# Designing a minibinder against a helix-turn-helix protein

The target is a helix-turn-helix domain-containing protein from Pseudomonadota.

Target sequence: MDHVEISYRLRRIGKTQADIARNLGVSPGVVSNVIHGRITSFTVASHIAALIGHEVSELWPSIYVFRPRKIRGGER

Starting binder sequence: SRRLMELHLEAQPIARRMRRAYRIARRLRRMIRHSRSRGVRRRARRALRRVQARLRRLRREHNPVARRYDRAQPRADREEARAERRGGRRHHQ

In silico complex, binder last:
Amino acid sequence: MDHVEISYRLRRIGKTQADIARNLGVSPGVVSNVIHGRITSFTVASHIAALIGHEVSELWPSIYVFRPRKIRGGER
Amino acid sequence: SRRLMELHLEAQPIARRMRRAYRIARRLRRMIRHSRSRGVRRRARRALRRVQARLRRLRREHNPVARRYDRAQPRADREEARAERRGGRRHHQ
Repeated sequence: MDHVEISYRLRRIGKTQADIARNLGVSPGVVSNVIHGRITSFTVASHIAALIGHEVSELWPSIYVFRPRKIRGGER
Repeated sequence: SRRLMELHLEAQPIARRMRRAYRIARRLRRMIRHSRSRGVRRRARRALRRVQARLRRLRREHNPVARRYDRAQPRADREEARAERRGGRRHHQ
């Protein structure tokens, strides 16, 4: 999923990147960088994925890969 | 890998509960915003507080597992790279 769609879904549910940063104890820049896939943080990424109702591998399929049992069922 | 997969599997049930709780919270917020019944809004606010408390607990359970995953990621990547070199990826030298 591209970062524009992730950001849109967060905005639709009323969550700002600053809110997420505050809840996790990280800077808003870290949250932005994770959304864009510029840095890897399972802690931040899994929180965002839970907020918008997805698996982390659905949002960032090239970064968070779990072999050999990767689940493909959430791709809709 | 195996360590990253085990940490992922440990986190998955917690993450599923968090996703469900966020879905319920969104439904409750819609009820509070749109219902014309004070009784319905009052009950929805009480339920939302309980869901938010559950989310705080779930986050406390999830965060340590996720931080362990983040610490393990660089080591697992190095082990995979070494295994690929030992596995004879070169077809003919």

All structures and outcomes described here are predictions from a structural model, plausible but not verified by measurement.

1. The first variant of the binder is Met18→Phe/Arg67→Gln. Met18, in the binder's first helix, rests against target Ala50, while Arg67, in its second helix, grazes target Thr43. Predicted affinity is severely compromised relative to the parent sequence, the best design so far. The model finds no reliable placement for the variant, so there are no new contacts to read. A rigid ring may fit poorly where flexible methionine lies, but either substitution could be responsible. The starting design remains the parent sequence.

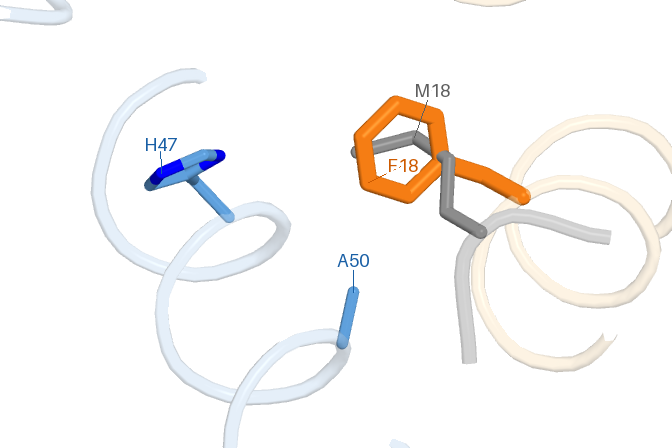
Met18→Phe beside target His47 and Ala50, with the old side chain in gray, the new one in orange and the target's residues in blue. These views use one predicted model apiece and draw its polar contacts as dashes; the text follows the consensus of the predictions, so the two can differ.

2. Met18→Phe/Tyr69→Val repeats the substitution next to target Ala50 and alters a second-helix tyrosine that lies against target Phe42 and Phe66. With these substitutions, the complex is predicted to form far less readily, and neither is kept. No dependable binding mode emerges. Valine is probably too short to replace the tyrosine's aromatic packing, although Phe18, shared with variant 1, is also a suspect.

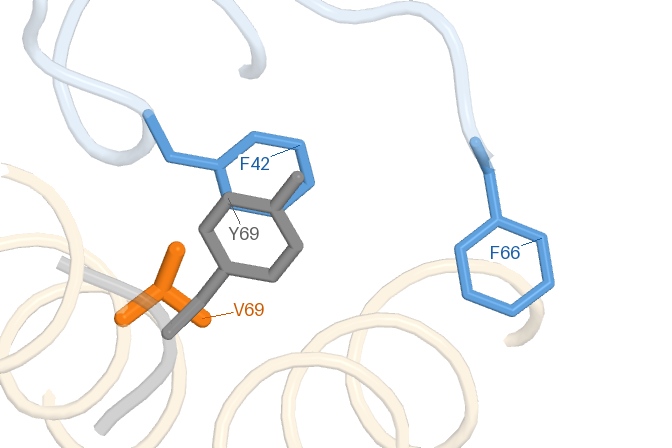
Tyr69→Val with target Phe42 and Phe66.

3. His8→Glu/Ala11→Leu alters the first helix, where His8 contacts target Phe66 and Ala11 contacts target Phe42. The computed result is weaker binding, so the parent sequence stands. The variant's position on the target is uncertain. A carboxylate would be a poor partner for a nonpolar ring, and leucine may need more room than alanine leaves, but these effects cannot be separated.

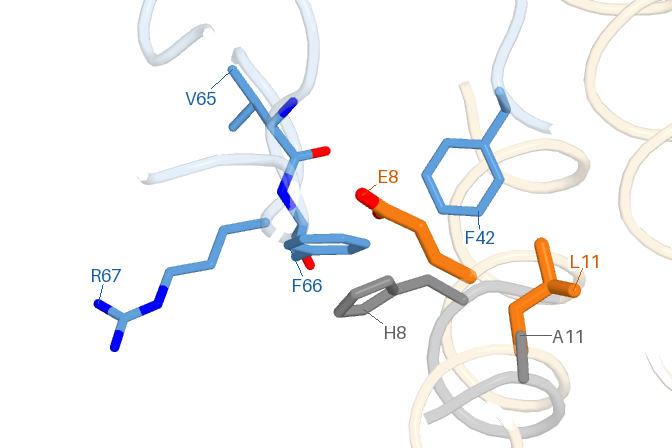
His8→Glu/Ala11→Leu with target Phe42, Val65, Phe66 and Arg67.

4. Arg67→Tyr/Tyr69→Arg exchanges two residues of the second helix. Binder Arg67 only brushes target Thr43, whereas Tyr69 leans on target Phe42 and Phe66. This variant's affinity is estimated to be far lower than that of the parent sequence, and it is dropped. No convincing complex is found. The likely lesson is that a tyrosine two positions away points elsewhere on a helix and cannot stand in for the one facing the target's rings.

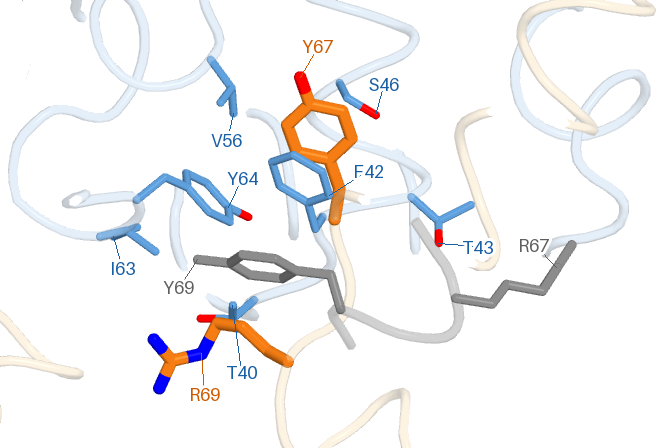
Arg67→Tyr/Tyr69→Arg laid onto the parent's pose, near target Phe42, Thr43, Ser46 and Tyr64.

5. Met18→Gln/Arg67→Pro replaces the methionine against target Ala50 and the arginine at the edge of target Thr43. For this variant, we'd expect binding to be much weaker than that of the parent sequence, which is retained. The model cannot settle on an arrangement. Glutamine makes a nonpolar contact polar, and proline removes a backbone hydrogen-bond donor within a helix, so either could do harm.

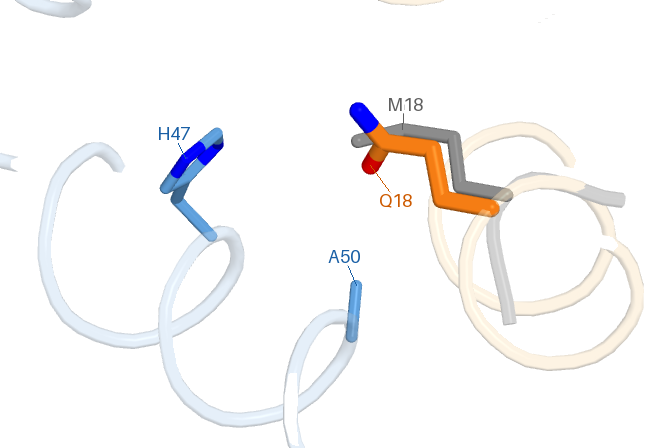
Met18→Gln with target His47 and Ala50.

6. Met5→Leu/Arg19→Val involves two first-helix residues. Met5 touches the target loop at Arg67 and Pro68, and Arg19 runs along target Ala50, Gly53 and His54 while forming a salt bridge with target Glu55. The predicted verdict is greatly reduced binding, and the pair is discarded. There is no trustworthy structure to inspect, but valine has neither arginine's reach nor its charge, which is a plausible cause. Leu5 may also contribute.

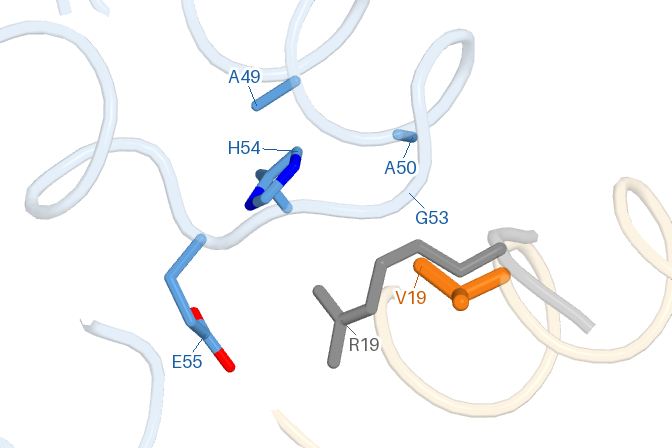
Arg19→Val laid onto the parent's pose, near target Ala50, Gly53, His54 and Glu55.

7. Ala15→Glu/His62→Glu places an acid on each binder helix. Ala15 makes only faint contact with target Ala50, as His62 does with target Ser46. Modelled affinity is heavily compromised, leaving the parent sequence in place. The binder has no well-defined position. Even marginal contacts can lie in sheltered places, where a carboxylate might lose its surrounding water without finding a partner.

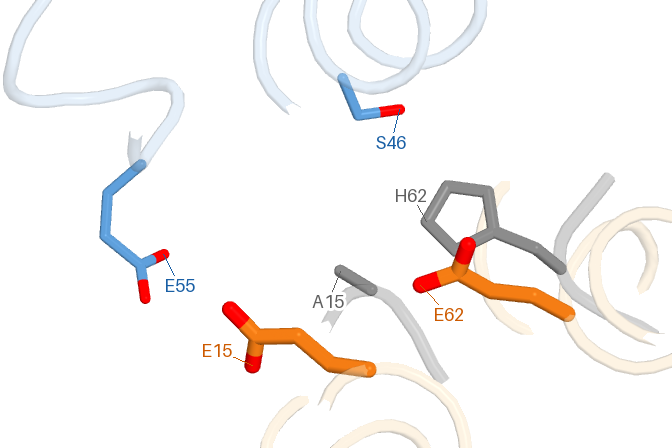
Ala15→Glu/His62→Glu laid onto the parent's pose, with target Ser46 and Glu55.

8. Met5→Arg/His8→Phe changes the start of the first helix, where Met5 meets target Arg67 and Pro68, and His8 meets target Phe66. The complex is predicted to form far more readily, and this variant becomes the parent sequence. The binder shifts: Phe8 nestles among target Phe42, Val56 and Phe66, binder Arg5 and Leu4 both contact target Phe66, and binder Arg16 gains a salt bridge to target Glu55. Phenylalanine probably suits this hydrophobic patch better than the more polar histidine does, though the credit belongs to the pair.

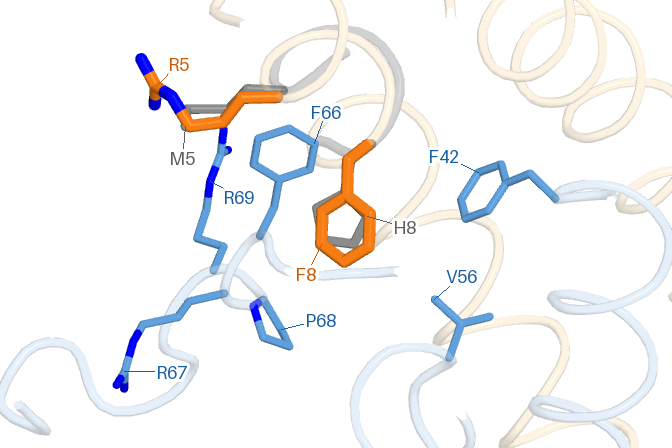
Met5→Arg/His8→Phe with target Phe42, Val56, Phe66, Arg67 and Pro68.

9. Ala15→Gln/Asp77→Lys replaces an alanine that skims target Ala50 and a second-helix aspartate that skims target Thr40. Binding is computed to be weaker, and the variant is set aside. Gln15 contacts and hydrogen-bonds to target Ser46, while Lys77 finds no lasting partner. Binder Arg16 and Arg19 both lose their salt bridges to target Glu55, which may cost more than the new hydrogen bond returns.

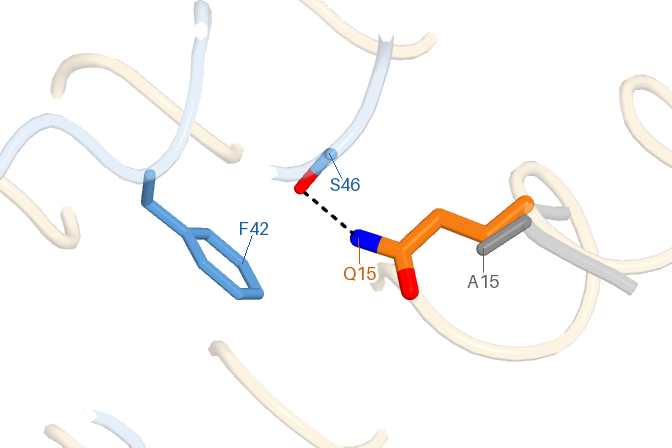
Ala15→Gln with target Phe42 and Ser46.

10. Leu9→Glu/Arg59→Met alters two light contacts, first-helix Leu9 with target Arg67 and second-helix Arg59 with target His47. Affinity is estimated to be close to that of the parent sequence, which is kept. Met59 settles against target His47, Glu9 grazes target Arg69, and binder Gln12 gains a hydrogen bond to target Glu55. However, binder Phe8 leaves target Val56 and binder Arg16 loses its salt bridge, so gains and losses may cancel.

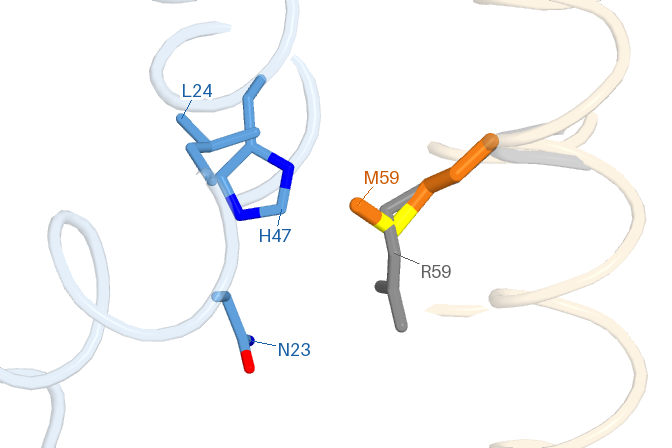
Arg59→Met with target Asn23, Leu24 and His47.

11. The next variant is Arg26→Asn/Ala66→Tyr. In the first helix, Arg26 lies against target Ile13 and hydrogen-bonds to the backbone of target Leu51; in the second, Ala66 sits against target Phe42 and Thr43. We'd expect binding to be far weaker than that of the parent sequence, so the pair is not adopted. No reliable complex is obtained. Tyrosine may be too large for the close approach that alanine permits, although the loss of Arg26 could matter too.

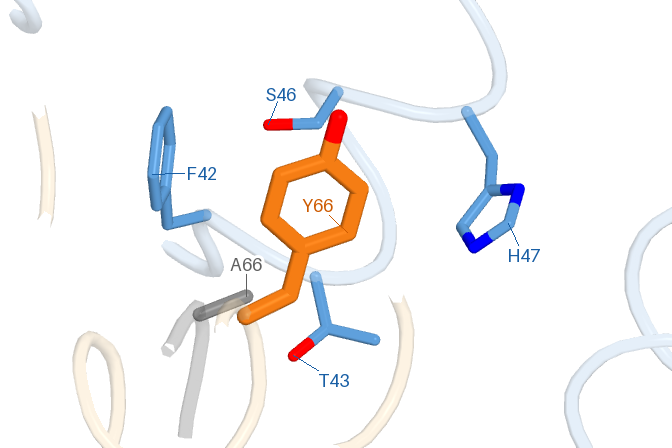
Ala66→Tyr with target Phe42, Thr43, Ser46 and His47.

12. Gln12→Trp/Asp70→Tyr introduces an aromatic residue on each helix. Gln12 touches target Pro68 and hydrogen-bonds to the backbone of target Arg69. Asp70 sits against target Ser41 and Phe42, hydrogen-bonding to the backbone of target Phe42 and Thr43 and to that threonine's side chain. The model's verdict is sharply reduced binding, and the parent sequence stays. The variant cannot be placed with confidence. Aspartate appears to cap the start of a target helix, a job tyrosine is unlikely to do, though tryptophan's bulk may share the blame.

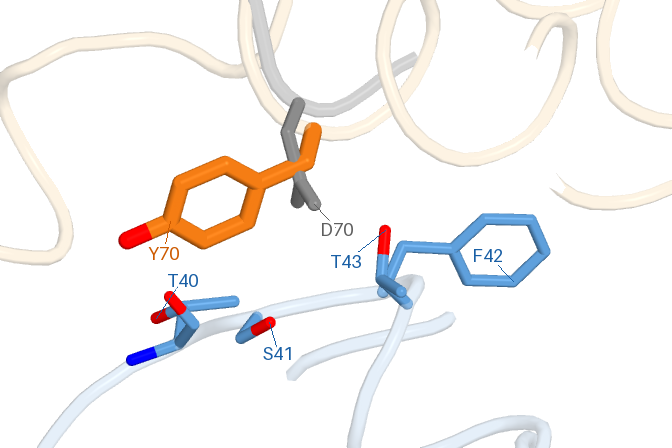
Asp70→Tyr laid onto the parent's pose, with target Thr40, Ser41, Phe42 and Thr43.

13. Arg26→Asn/Asn63→Leu again replaces the arginine that meets target Ile13 and Leu51, now together with a second-helix asparagine that brushes target Thr43. Predicted affinity is improved, and both substitutions enter the parent sequence. Asn26 keeps the Ile13 contact without the backbone hydrogen bond, and Leu63 lightly touches target Leu24 and Thr43. Binder Arg16, Met18 and Arg59 gain packing against target Glu55, His47 and Asn23, respectively. The benefit may come from closer seating overall, and it points to Tyr66 as the likelier problem in variant 11.

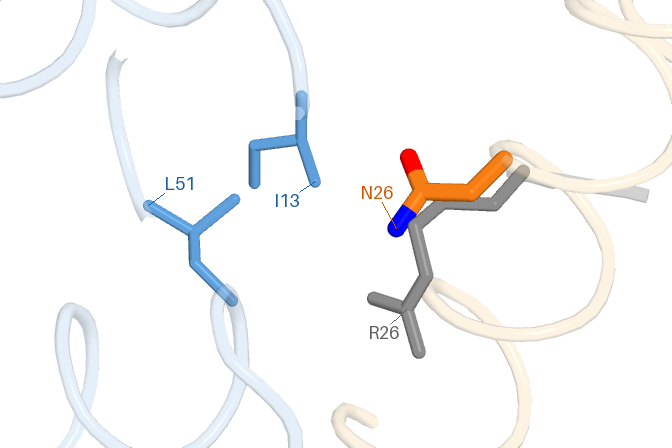
Arg26→Asn with target Ile13 and Leu51.

14. Arg59→Met/Arg90→Ala replaces an arginine now resting on target Asn23 and His47, and a loop arginine with no steady partner on the target. The complex is predicted to form about as readily, and the parent sequence is unchanged. Met59 keeps only the His47 contact, binder Met18 loses its own contact with that histidine, and binder His62 loses a hydrogen bond to target Ser46. As in variant 10, a charge at position 59 seems dispensable.

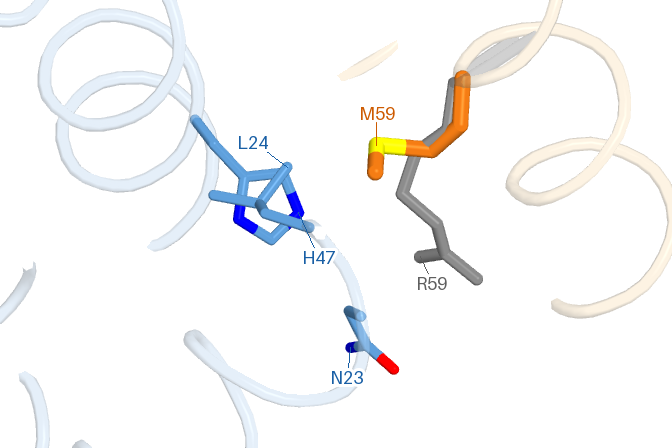
Arg59→Met beside target Asn23, Leu24 and His47.

15. In Ala15→Leu/Arg57→Val, the old alanine lies just within reach of target Ser46 and Ala50, while second-helix Arg57 makes no consistent target contact. Computed binding is essentially unaltered, and neither substitution is carried forward. Leu15 presses against target Ser46 and Val57 stays clear of the target. Binder Arg16 loses target Glu55 and binder Met18 loses target His47, perhaps offsetting the added packing.

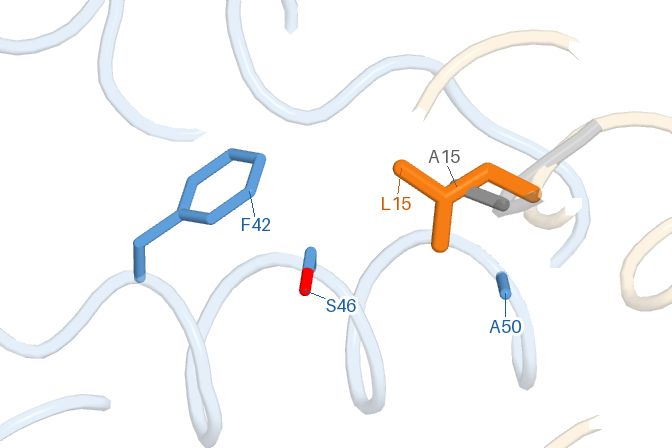
Ala15→Leu with target Phe42, Ser46 and Ala50.

16. Ile14→Leu/Ala66→Glu changes a first-helix residue with no regular target contact and the alanine against target Phe42 and Thr43. Affinity is estimated to be far lower than that of the parent sequence, and the variant is rejected. Leu14 remains off the interface and Glu66 touches the same residues as alanine, but the binder shifts, parting its Arg16 from target Glu55 and its Arg59 from target Asn23. Together with variant 11, this suggests that position 66 has little room for a larger side chain.

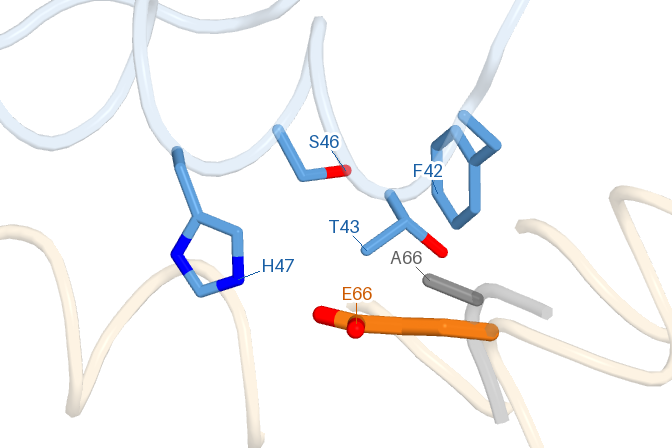
Ala66→Glu with target Phe42, Thr43, Ser46 and His47.

17. Ala15→Leu/Arg86→Gly revisits the alanine near target Ser46 and Ala50, along with a second-helix arginine that has no persistent target contact. We'd expect binding on par with that of the parent sequence, which is retained. The binder shifts, Leu15 again meets target Ser46, and Gly86 stays unengaged. Binder Arg16 and Met18 lose the same contacts as in variant 15. Leucine seems tolerated here, so size alone is unlikely to explain the results with glutamate and glutamine.

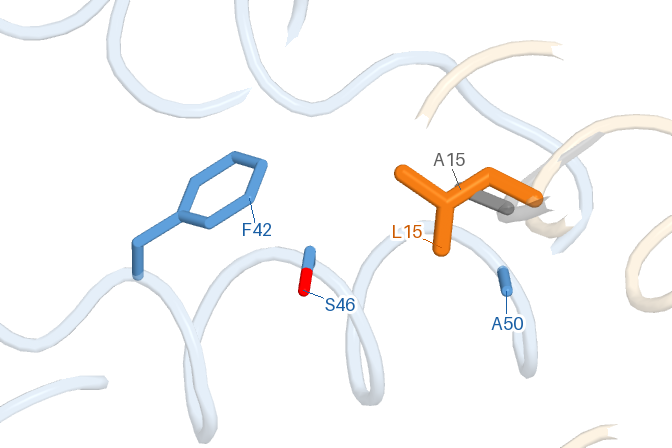
Ala15→Leu beside target Phe42, Ser46 and Ala50.

18. Arg16→Tyr/Arg17→Phe replaces neighbors in the first helix. Arg16 lies against target Glu55 and forms a salt bridge with it, while Arg17 has no stable target contact. The predicted verdict is roughly unchanged binding, so the parent sequence stands. Both new rings contact target Ile71, as do binder Gln12 and Pro13. Binder Phe8 trades target Val56 for Pro68, and binder Met18 leaves target His47. New nonpolar packing may compensate for the missing salt bridge.

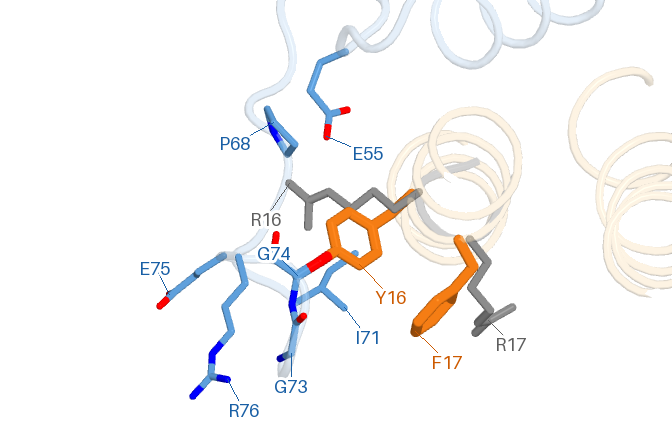
Arg16→Tyr/Arg17→Phe with target Glu55, Pro68, Ile71 and Arg76.

19. Arg19→His/Tyr69→Arg replaces the arginine that spans target Ala50, Gly53, His54 and Glu55, and the tyrosine among target Phe42, Tyr64 and Phe66. Predicted affinity is badly compromised, and neither substitution is kept. The model offers no dependable complex. Histidine is shorter than arginine and mostly neutral, while Arg69 in the binder would bring charge into an aromatic cluster. Either reading fits the earlier variants at these positions.

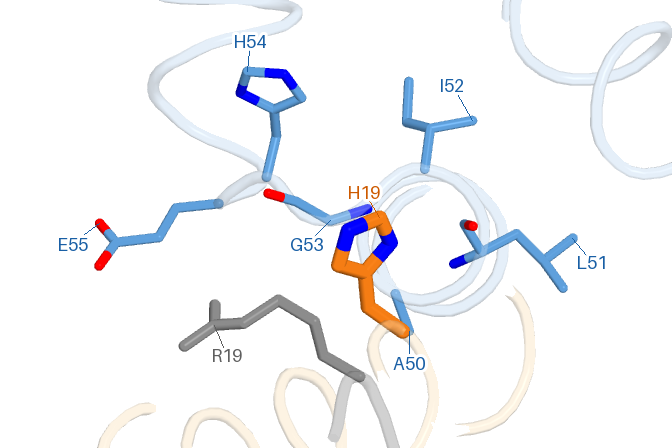
Arg19→His with target Ala50, Gly53, His54 and Glu55.

The best design overall is variant 13, which carries Met5→Arg/His8→Phe/Arg26→Asn/Asn63→Leu. It is predicted to bind far better than the starting design, and its interface is modelled with confidence.

Final binder sequence: SRRLRELFLEAQPIARRMRRAYRIANRLRRMIRHSRSRGVRRRARRALRRVQARLRRLRREHLPVARRYDRAQPRADREEARAERRGGRRHHQ

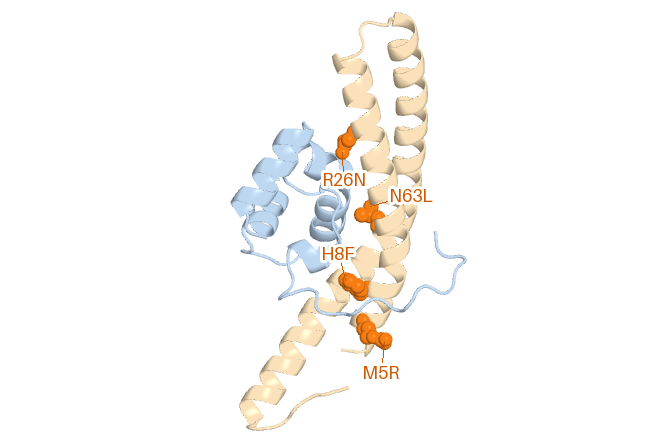
The whole final complex, with the target in pale blue, the binder in pale orange and the side chains that differ from the start as orange spheres.

The predictions favor a binder that covers the target's hydrophobic patch of Phe42, Val56, Tyr64 and Phe66 with aromatic rings at binder positions 8 and 69, flanked by binder Leu4 and Arg5. Where the helices pass close to target Phe42, they favor small side chains, with alanine at binder position 66 and, on thinner evidence, at 11.

Among polar contacts, they favor aspartate at binder position 70, to hydrogen-bond with target Ser41, Phe42 and Thr43, and a long, positive arginine at 19, to reach target Glu55. Binder Met18 and Tyr22 cover the target helix around His47, although Tyr22 is never varied. Binder Asn26 and Leu63 are favored as a pair. Binder positions 15, 16 and 59 look more permissive, accepting leucine, tyrosine and methionine, respectively, with no clear predicted gain.

The predictions argue against bulk at binder position 66, against removing the ring at 69, and against replacing Met18, Arg19 or Asp70. Variants with glutamate at 8, 15 or 62, glutamine at 15, or any of the tested replacements for binder Arg67 also fare poorly. Because every substitution comes with a partner, these assignments remain inferences. Taken together, they favor extending nonpolar contact around target Phe42 and Phe66 while preserving the binder's small residues and polar anchors.